The target is an SCP2 domain-containing protein from bacteria.

Target sequence: MYENAKQVFEEKIATKIKTDPSKAKAIGALVVFHITGAQQGDWTLDCSKEPAILAEGGTEGAKVEVTMSEEDFVKLANGGLNPQMAFLGGKLKVKGDMGLAIKLGQILT

Starting nanobody (VHH) binder, numbered sequentially like the target: QVQLQESGGGLVQAGGSLRLSCAASGSSGSFYVMGWYRQAPGKEREFVAGIFIGGLILYADSVKGRFTISRDNAKNTVYLQMNSLKPEDTAVYYCAVIPRGRLRSRASTVDDLLYWGQGTQVTVSS

Computed backbone of the complex, before any changes:
């Protein structure tokens, strides 16, 4: 299915925020993803906008920052890793508003 | 402040069964998740099973089909029925919970949100 984080962001997440904007609207805040590993990189999902805006690169002031390895992030997007399981197992790390982070899991799957 | 009282560990032969219990007190509200982690010697603590508010149940792949988690809401008690035990299941098992109120905190890791029991030893001999 998806092979890398860039595909997940540009294909899966970008499509989700266009076709089901209610999940992003429920978050209503700036989110930064820190993807670690061989092709590490930051991504910004600005859910404070309608429609939400996805951009490559990090930014300051996010209410939620999510850190995952690229391998685990791709596995999560492909349905091989449950987001609650990833959180409880420490594979999905969160800084900031935990209640918003839980809602974010619904966008990532 | 949440207090967790675990029981039910012990020594068992491979193929045997044990039932762990954990009674939670000191919270006026519900729990977002109640569950179990384990830590074998020389290894990191790992998730085993959890019951979420709303009824979602999750298991680690290594225990699926052998372990069953359940809860008694009237007693605020979570149980782990462990069947078909293997030597690889030998570990200290920890009860762990997240009260619903902790979801408003600014946590960096899951460990920052969890309350932990003292642990109970499970030893599976071959």
């Amino acid at each position: 299915m998806y092979e890398n984080a860039k595909q997940v962001f540009e294909e899966k997440i970008a499509t989700k925020i266009k076709t089901d904007p209610s999940k992003a609207k429920a978050i209503g805040a700036l989110v930064v993803f820190h993807i670690t590993g061989a092709q590490q990189g930051d991504w910004t999902l600005d859910c404070s906008k309608e429609p939400a805006i996805l951009a490559e690169g990090g930014t300051e002031g996010a209410k939620v920052e999510v850190t995952m390895s690229e391998e685990d992030f791709v596995k999560l997007a492909n349905g091989g890793l449950n987001p609650q399981m990833a959180f409880l197992g420490g594979k999905l790390k969160v800084k900031g508003d935990m209640g918003l982070a839980i809602k974010l899991g619904q966008i990532l799957t | 402040q949440v207090q967790l009282q675990e029981s039910g560990g012990g020594l068992v032969q491979a193929g045997g069964s044990l039932r762990l219990s954990c009674a939670a007190s000191g919270s006026s509200g519900s729990f977002y998740v109640m569950g179990w982690y384990r830590q074998a010697p020389g290894k990191e603590r790992e998730f085993v099973a959890g019951i979420f508010i709303g009824g979602l149940i999750l298991y680690a792949d290594s225990v699926k089909g052998r372990f069953t988690i359940s809860r008694d809401n009237a007693k605020n008690t979570v149980y782990l029925q462990m069947n078909s035990l293997k030597p690889e299941d030998t570990a200290v098992y920890y009860c762990a919970v997240i009260p619903r109120g902790r979801l408003r905190s600014r946590a960096s890791t899951v460990d920052d949100l969890l309350y932990w029991g003292q642990g109970t030893q499970v030893t599976v001999s071959s």

All structures and outcomes described here are computed predictions, not experimental measurements.

## Mutant 1: S108D

Binder S108, in CDR3, grazes target K93, V94 and K95. With S108D, the binder is predicted to bind about as tightly. The aspartate only brushes target V94 and K95, so its charge probably finds no firm partner despite the nearby lysines. The starting design remains the running best.

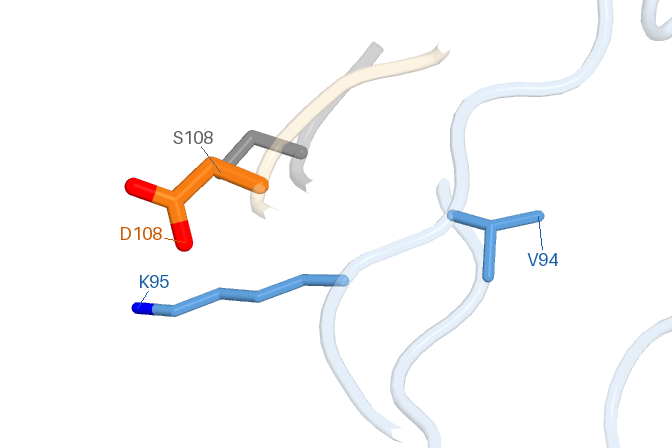
S108D, with the old side chain in gray, the new one in orange and target V94 and K95 in blue. In every panel, a dashed line is a polar contact in that particular model; the text follows the consensus of the predictions, so the two can differ.

## Mutant 2: L56Y and L58K

In the binder's CDR2, L56 rests against target Q84, and L58 against target N82, Q84 and M85. Given L56Y and L58K, the binder is expected to bind far worse. No reliable pose emerges, so new contacts cannot be assigned. A bulky ring or a charge may fit poorly where leucines met this helix, but the two effects cannot be separated. Neither is kept.

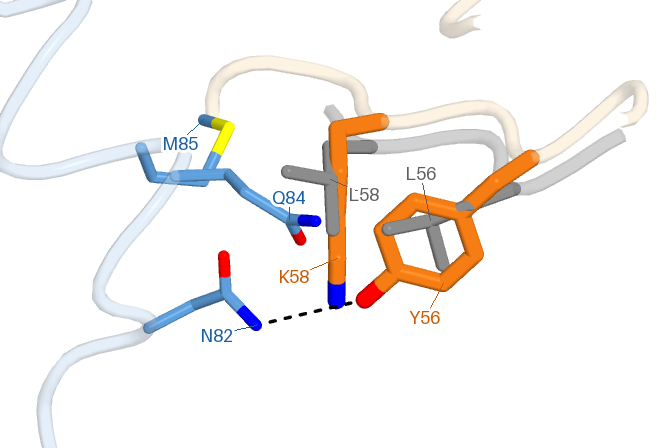
L56Y and L58K near target N82, Q84 and M85.

## Mutant 3: L113Y

Binder L113, in CDR3, lies against target F87 and M98. For L113Y, predicted binding is up. The tyrosine keeps both contacts, adds target V94, and hydrogen bonds to the backbone of V94 and G96. Its ring and hydroxyl plausibly suit a hydrophobic patch edged by exposed backbone.

The pose also shifts. Binder Y32 reaches target M98 and G99, and binder R104 forms a backbone hydrogen bond with target G96. Binder V33 and Y37 stop packing against target L88, and binder L58 leaves target N82. This mutant becomes the running best.

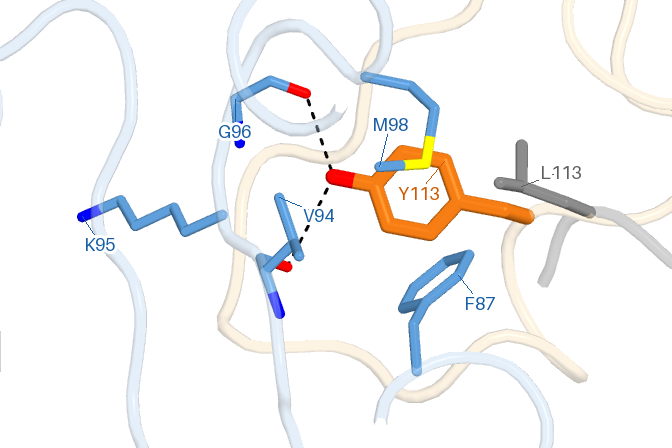
L113Y among target F87, V94, G96 and M98.

## Mutant 4: S105V

Binder S105, in CDR3, lightly touches target K95. In modelled binding, S105V is a step backward from the running best. The valine merely grazes target G96, and two backbone hydrogen bonds disappear: binder R104 to target G96, and binder S108 to target V94. The branched side chain may disturb the loop while adding little packing. It is discarded.

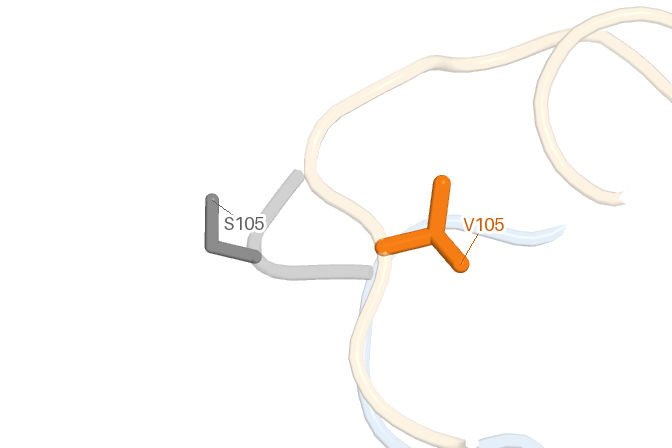
S105V, with the old binder laid onto the new pose and no target residue close enough to draw.

## Mutant 5: S105V and L114F

Binder S105 grazes target K95, while binder L114, also in CDR3, has no consistent contact. Placed in the running best, S105V and L114F leave predicted binding about where it was.

The valine now meets target M98 and forms a backbone hydrogen bond with target G96, while the phenylalanine brushes target L88. Binder Y113 gains target K93, binder T109 loses it, and the same two hydrogen bonds vanish as in mutant 4. Comparison with that mutant suggests that L114F offsets the valine's cost. The pair is not kept.

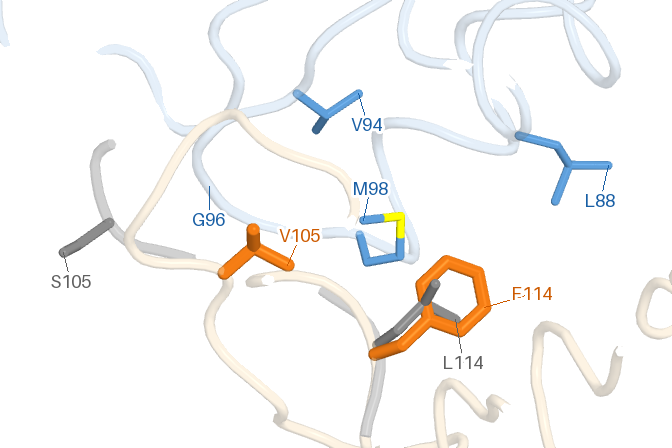
S105V and L114F near target L88, V94, G96 and M98, with the old binder laid onto the new pose.

## Mutant 6: S105V and A107G

Binder S105 skims target K95, and A107, in the same loop, sits against target K93. With S105V and A107G, the modelled association deteriorates. The valine has no lasting contact, the glycine only grazes target V94 and K95, and binder R104 again loses its bond to target G96. S105V is unfavorable alone, so the glycine need not be responsible. The running best is unchanged.

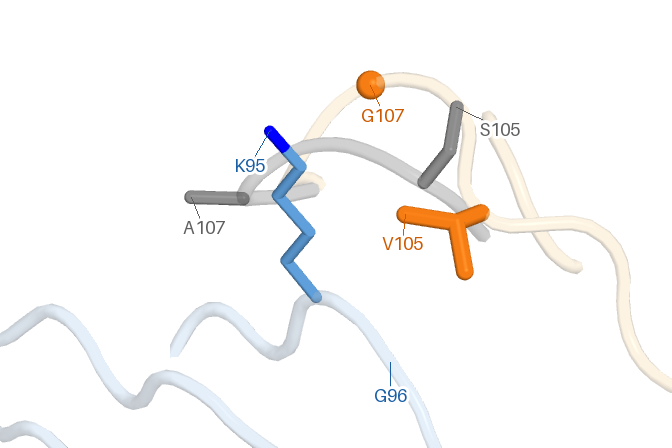
S105V and A107G near target K95 and G96, with the old binder laid onto the new pose.

## Mutant 7: V110E and L114F

Binder V110, in CDR3, contacts target F87 and L88, whereas binder L114 has no regular partner. With V110E and L114F, the binder is predicted to bind more tightly.

The glutamate retains only target F87, and the phenylalanine brushes target L88. Binder S108 loses its backbone bond to target V94, and binder T109 leaves target K93. These contacts do not explain the gain. Mutant 5 hints that the phenylalanine helps, but neither substitution is isolated here. Both enter the running best.

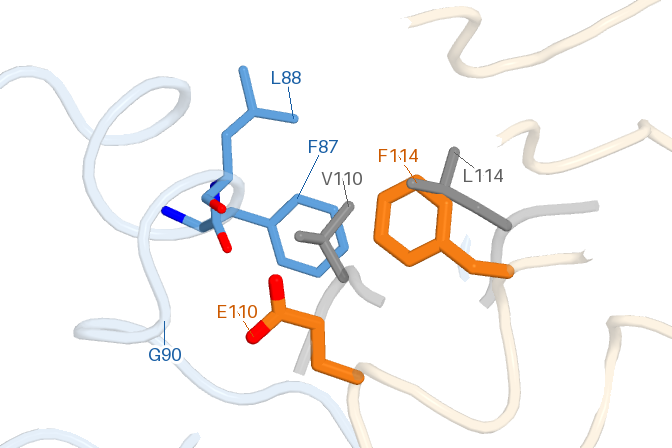
V110E and L114F beside target F87, L88 and G90.

## Mutant 8: Y113E

Binder Y113 now lies against target V94 and M98 and hydrogen bonds to the backbone of target G96. Given Y113E, the binder is expected to bind about the same. The glutamate makes no persistent contact, so the contacts do not account for this tolerance. The tyrosine may matter less once E110 and F114 are present, but it stays in the running best.

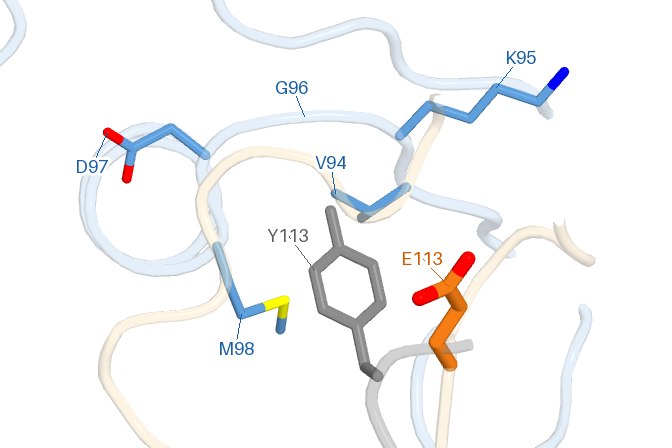
Y113E near target V94, G96 and M98.

## Mutant 9: L58V and I98L

Binder L58 covers target Q84, M85 and L88, and binder I98, in CDR3, meets target F87 and M98. For L58V with I98L, predicted binding is down. Both new residues keep the same partners, while binder Y113 gains target F87 and loses its bond to target G96. Side-chain length or branching may matter at one or both sites, even with hydrophobicity preserved. Neither substitution is retained.

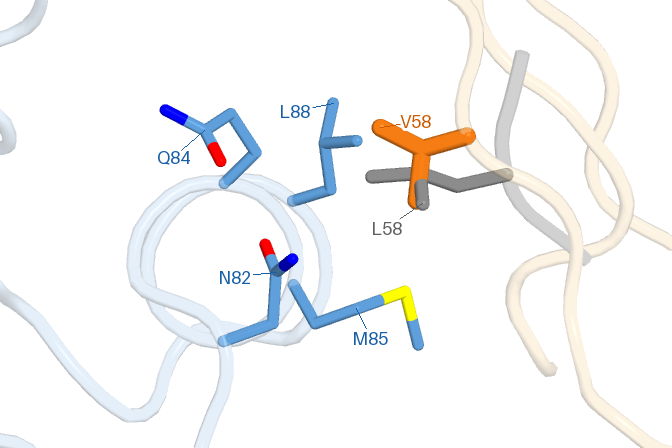
L58V beside target N82, Q84, M85 and L88.

## Mutant 10: A107L and Y113V

Binder A107 grazes target V94 and K95, and binder Y113 contacts target V94, M98 and the G96 backbone. In predicted binding, A107L with Y113V is neither a gain nor a loss relative to the running best. The leucine skims target A62, E65 and G96, and the valine settles against target F87. As in mutant 8, the tyrosine's hydrogen bond seems dispensable in this background. The pair is set aside.

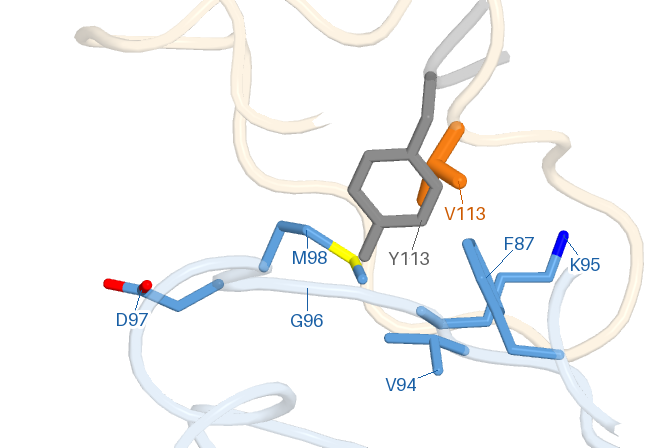
Y113V near target F87, V94, G96 and M98.

## Mutant 11: I98T and A107F

Binder I98 rests against target F87 and M98, and binder A107 lightly touches target V94 and K95. Placed in the running best, I98T and A107F shift predicted binding sharply for the worse.

The threonine only grazes the isoleucine's partners, and the phenylalanine just reaches target K95. Binder Y113 trades its bond to target G96 for contact with target F87. A smaller, polar residue plausibly covers the hydrophobic patch poorly, although A107F may contribute. Both are dropped.

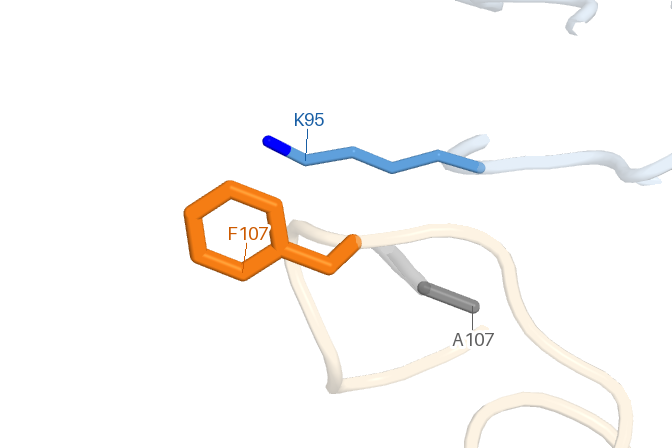
A107F near target K95, with the old binder laid onto the new pose.

## Mutant 12: Y113L and F114M

Binder Y113 engages target V94, G96 and M98, while binder F114 brushes target L88. With Y113L and F114M, the computed association weakens.

The leucine contacts target F87 and M98, and the methionine grazes target L88. Binder L103 gains target M98, but binder Y32 leaves target M98 and G99, and binder L58 leaves target L88. Since other replacements of Y113 are tolerated, losing F114, or both rings together, may be the cost. The running best stands.

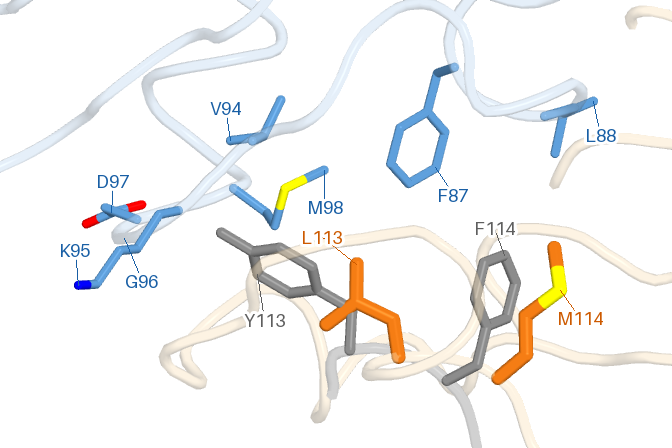
Y113L and F114M near target F87, L88, V94 and M98.

## Mutant 13: L56M and Y59H

In the binder's CDR2, L56 contacts target Q84 and Y59 skims target M85. With L56M and Y59H, the binder is predicted to bind about as tightly. Both contacts persist, probably because methionine offers a similar nonpolar surface and position 59 is peripheral. Neither is carried forward.

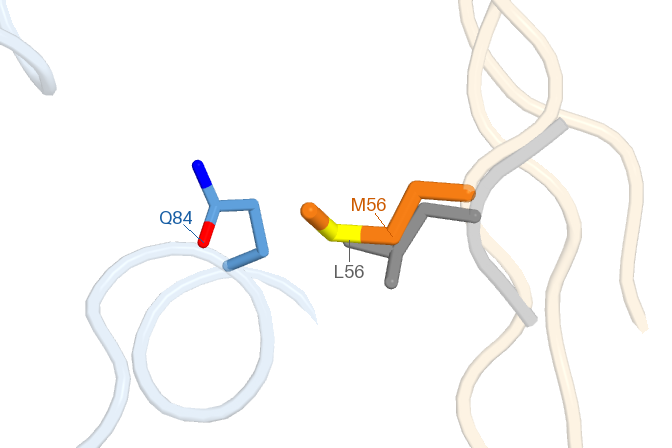
L56M against target Q84.

## Mutant 14: R100L and A107G

Binder R100, in CDR3, has no stable contact, and binder A107 grazes target V94 and K95. Given R100L and A107G, the binder is expected to bind better.

Neither new residue holds a contact. However, binder L103 now packs against target M98 and forms a backbone hydrogen bond with it. Binder Y32 leaves target M98 and G99, and binder L58 leaves target L88. The effect is probably indirect, through the shape of CDR3, and cannot be credited to either substitution alone. This mutant becomes the running best.

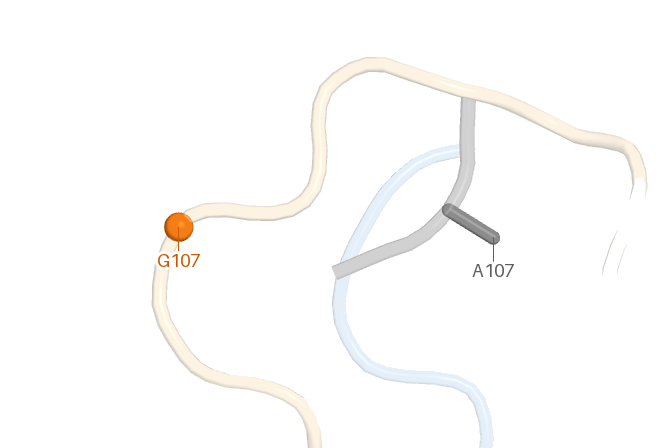
A107G, with the old binder laid onto the new pose and no target residue within drawing range.

## Mutant 15: Y59M and R104Q

Binder Y59 brushes target M85, and binder R104, in CDR3, brushes target D97. For Y59M with R104Q, predicted binding is down. The methionine still grazes target M85, the glutamine has no steady partner, and binder L56 loses target Q84. Removing a positive charge near the target's aspartate may contribute, though that contact is marginal and the substitution is not isolated. Neither is kept.

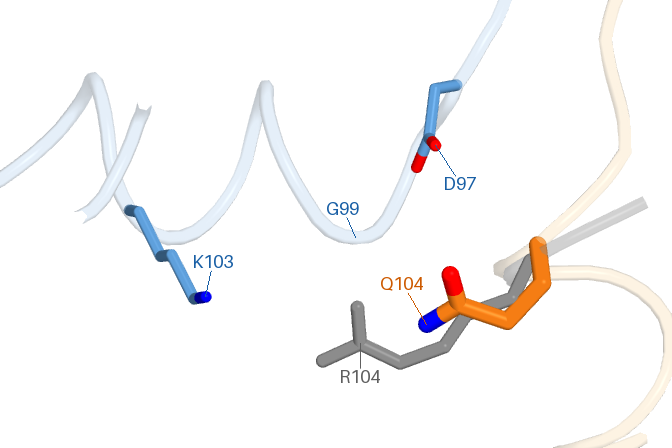
R104Q near target D97, G99 and K103.

## Mutant 16: L56H and I98Y

Binder L56 lies against target Q84, and binder I98 against target F87. In modelled binding, L56H with I98Y is a large step backward from the running best.

The histidine hydrogen bonds to target Q84, and the tyrosine contacts target F87 and M98. The pose shifts, bringing binder Y32 onto those same two residues and binder V33 onto target L88. Binder L103 loses its backbone bond to target M98, and binder Y113 loses target G96 and M98. The larger residue at binder position 98 may displace CDR3, though the histidine could share the cost. Both are discarded.

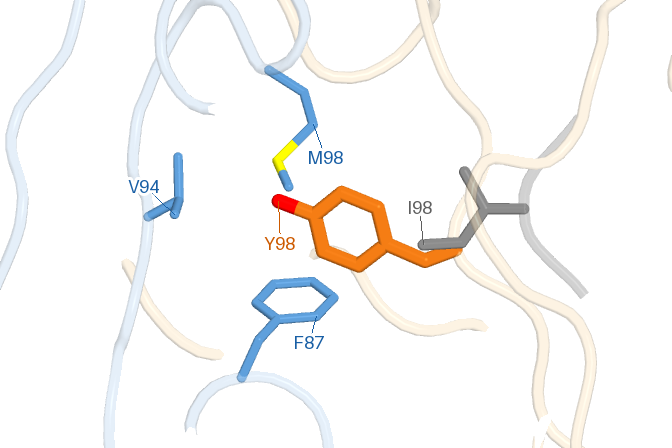
I98Y beside target F87, V94 and M98.

## Mutant 17: Y32K and S108F

Binder Y32, in CDR1, rests against target I102, while binder S108 has no lasting contact. Placed in the running best, Y32K and S108F shift predicted binding unfavorably.

The lysine finds no steady partner, whereas the phenylalanine spreads over target E65, V66, T67, K93, V94 and K95. In the shifted pose, binder L58 gains target L88, and binder R104 and S105 engage target G96. Binder L103 stops packing against target M98, Y113 loses its bond to target G96, and F114 leaves target F87. The new contacts apparently fail to repay the lost hydrophobic packing. The pair is not kept.

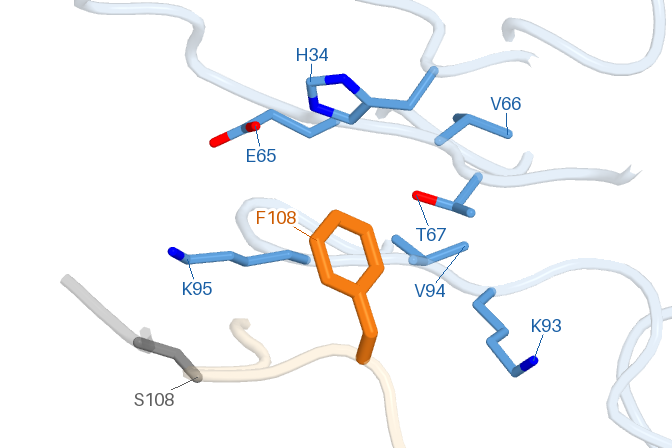
S108F near target E65, V66, T67, K93, V94 and K95, with the old binder laid onto the new pose.

## Final design

The overall best is mutant 14, which carries R100L, A107G, V110E, L113Y and L114F. It has a confidently modelled interface and is predicted to bind far better than the starting design.

Final sequence: QVQLQESGGGLVQAGGSLRLSCAASGSSGSFYVMGWYRQAPGKEREFVAGIFIGGLILYADSVKGRFTISRDNAKNTVYLQMNSLKPEDTAVYYCAVIPLGRLRSRGSTEDDYFYWGQGTQVTVSS

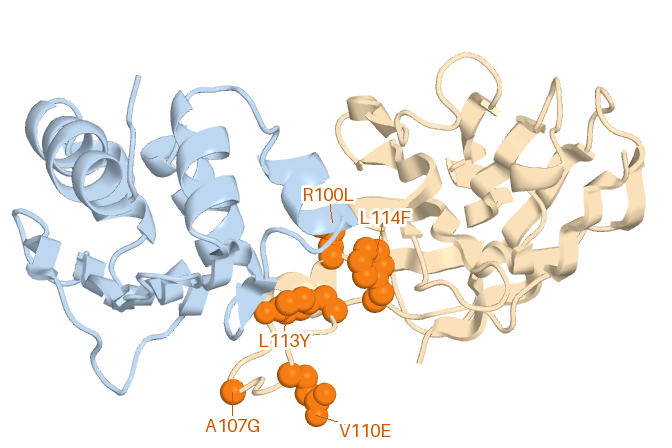
The final complex, with the target in pale blue, the binder in pale orange and side chains that differ from the start as orange spheres.

## What the predictions favor

The predictions favor nonpolar cover for the target's helical Q84, M85, F87 and L88. Binder F47 covers M85 and L88, F52 covers Q84 and L88, and Y37 hydrogen bonds to the L88 backbone, though none of these three was varied. Binder positions 56 and 58 suit leucine, with methionine tolerated at 56. Against target F87, the favored binder residues are isoleucine at 98 and phenylalanine at 114.

Around target V94 to I102, the preferred arrangement combines packing with backbone hydrogen bonds. Binder L103 bonds to target M98 and G99, and binder Y32 covers target I102. Tyrosine at binder position 113 improves on leucine and reaches target V94, G96 and M98, although it later proves replaceable. Binder L100, G107 and E110 arrive in favorable pairs and may act through loop shape.

The predictions disfavor valine at binder position 105 and every mutant that alters binder I98 or L58, puts a ring at 56, or replaces Y32 or R104. Apart from S105V, these substitutions appear only in pairs, so their individual costs are uncertain. New contacts that come at the expense of the existing fit around target F87 and M98 are best avoided.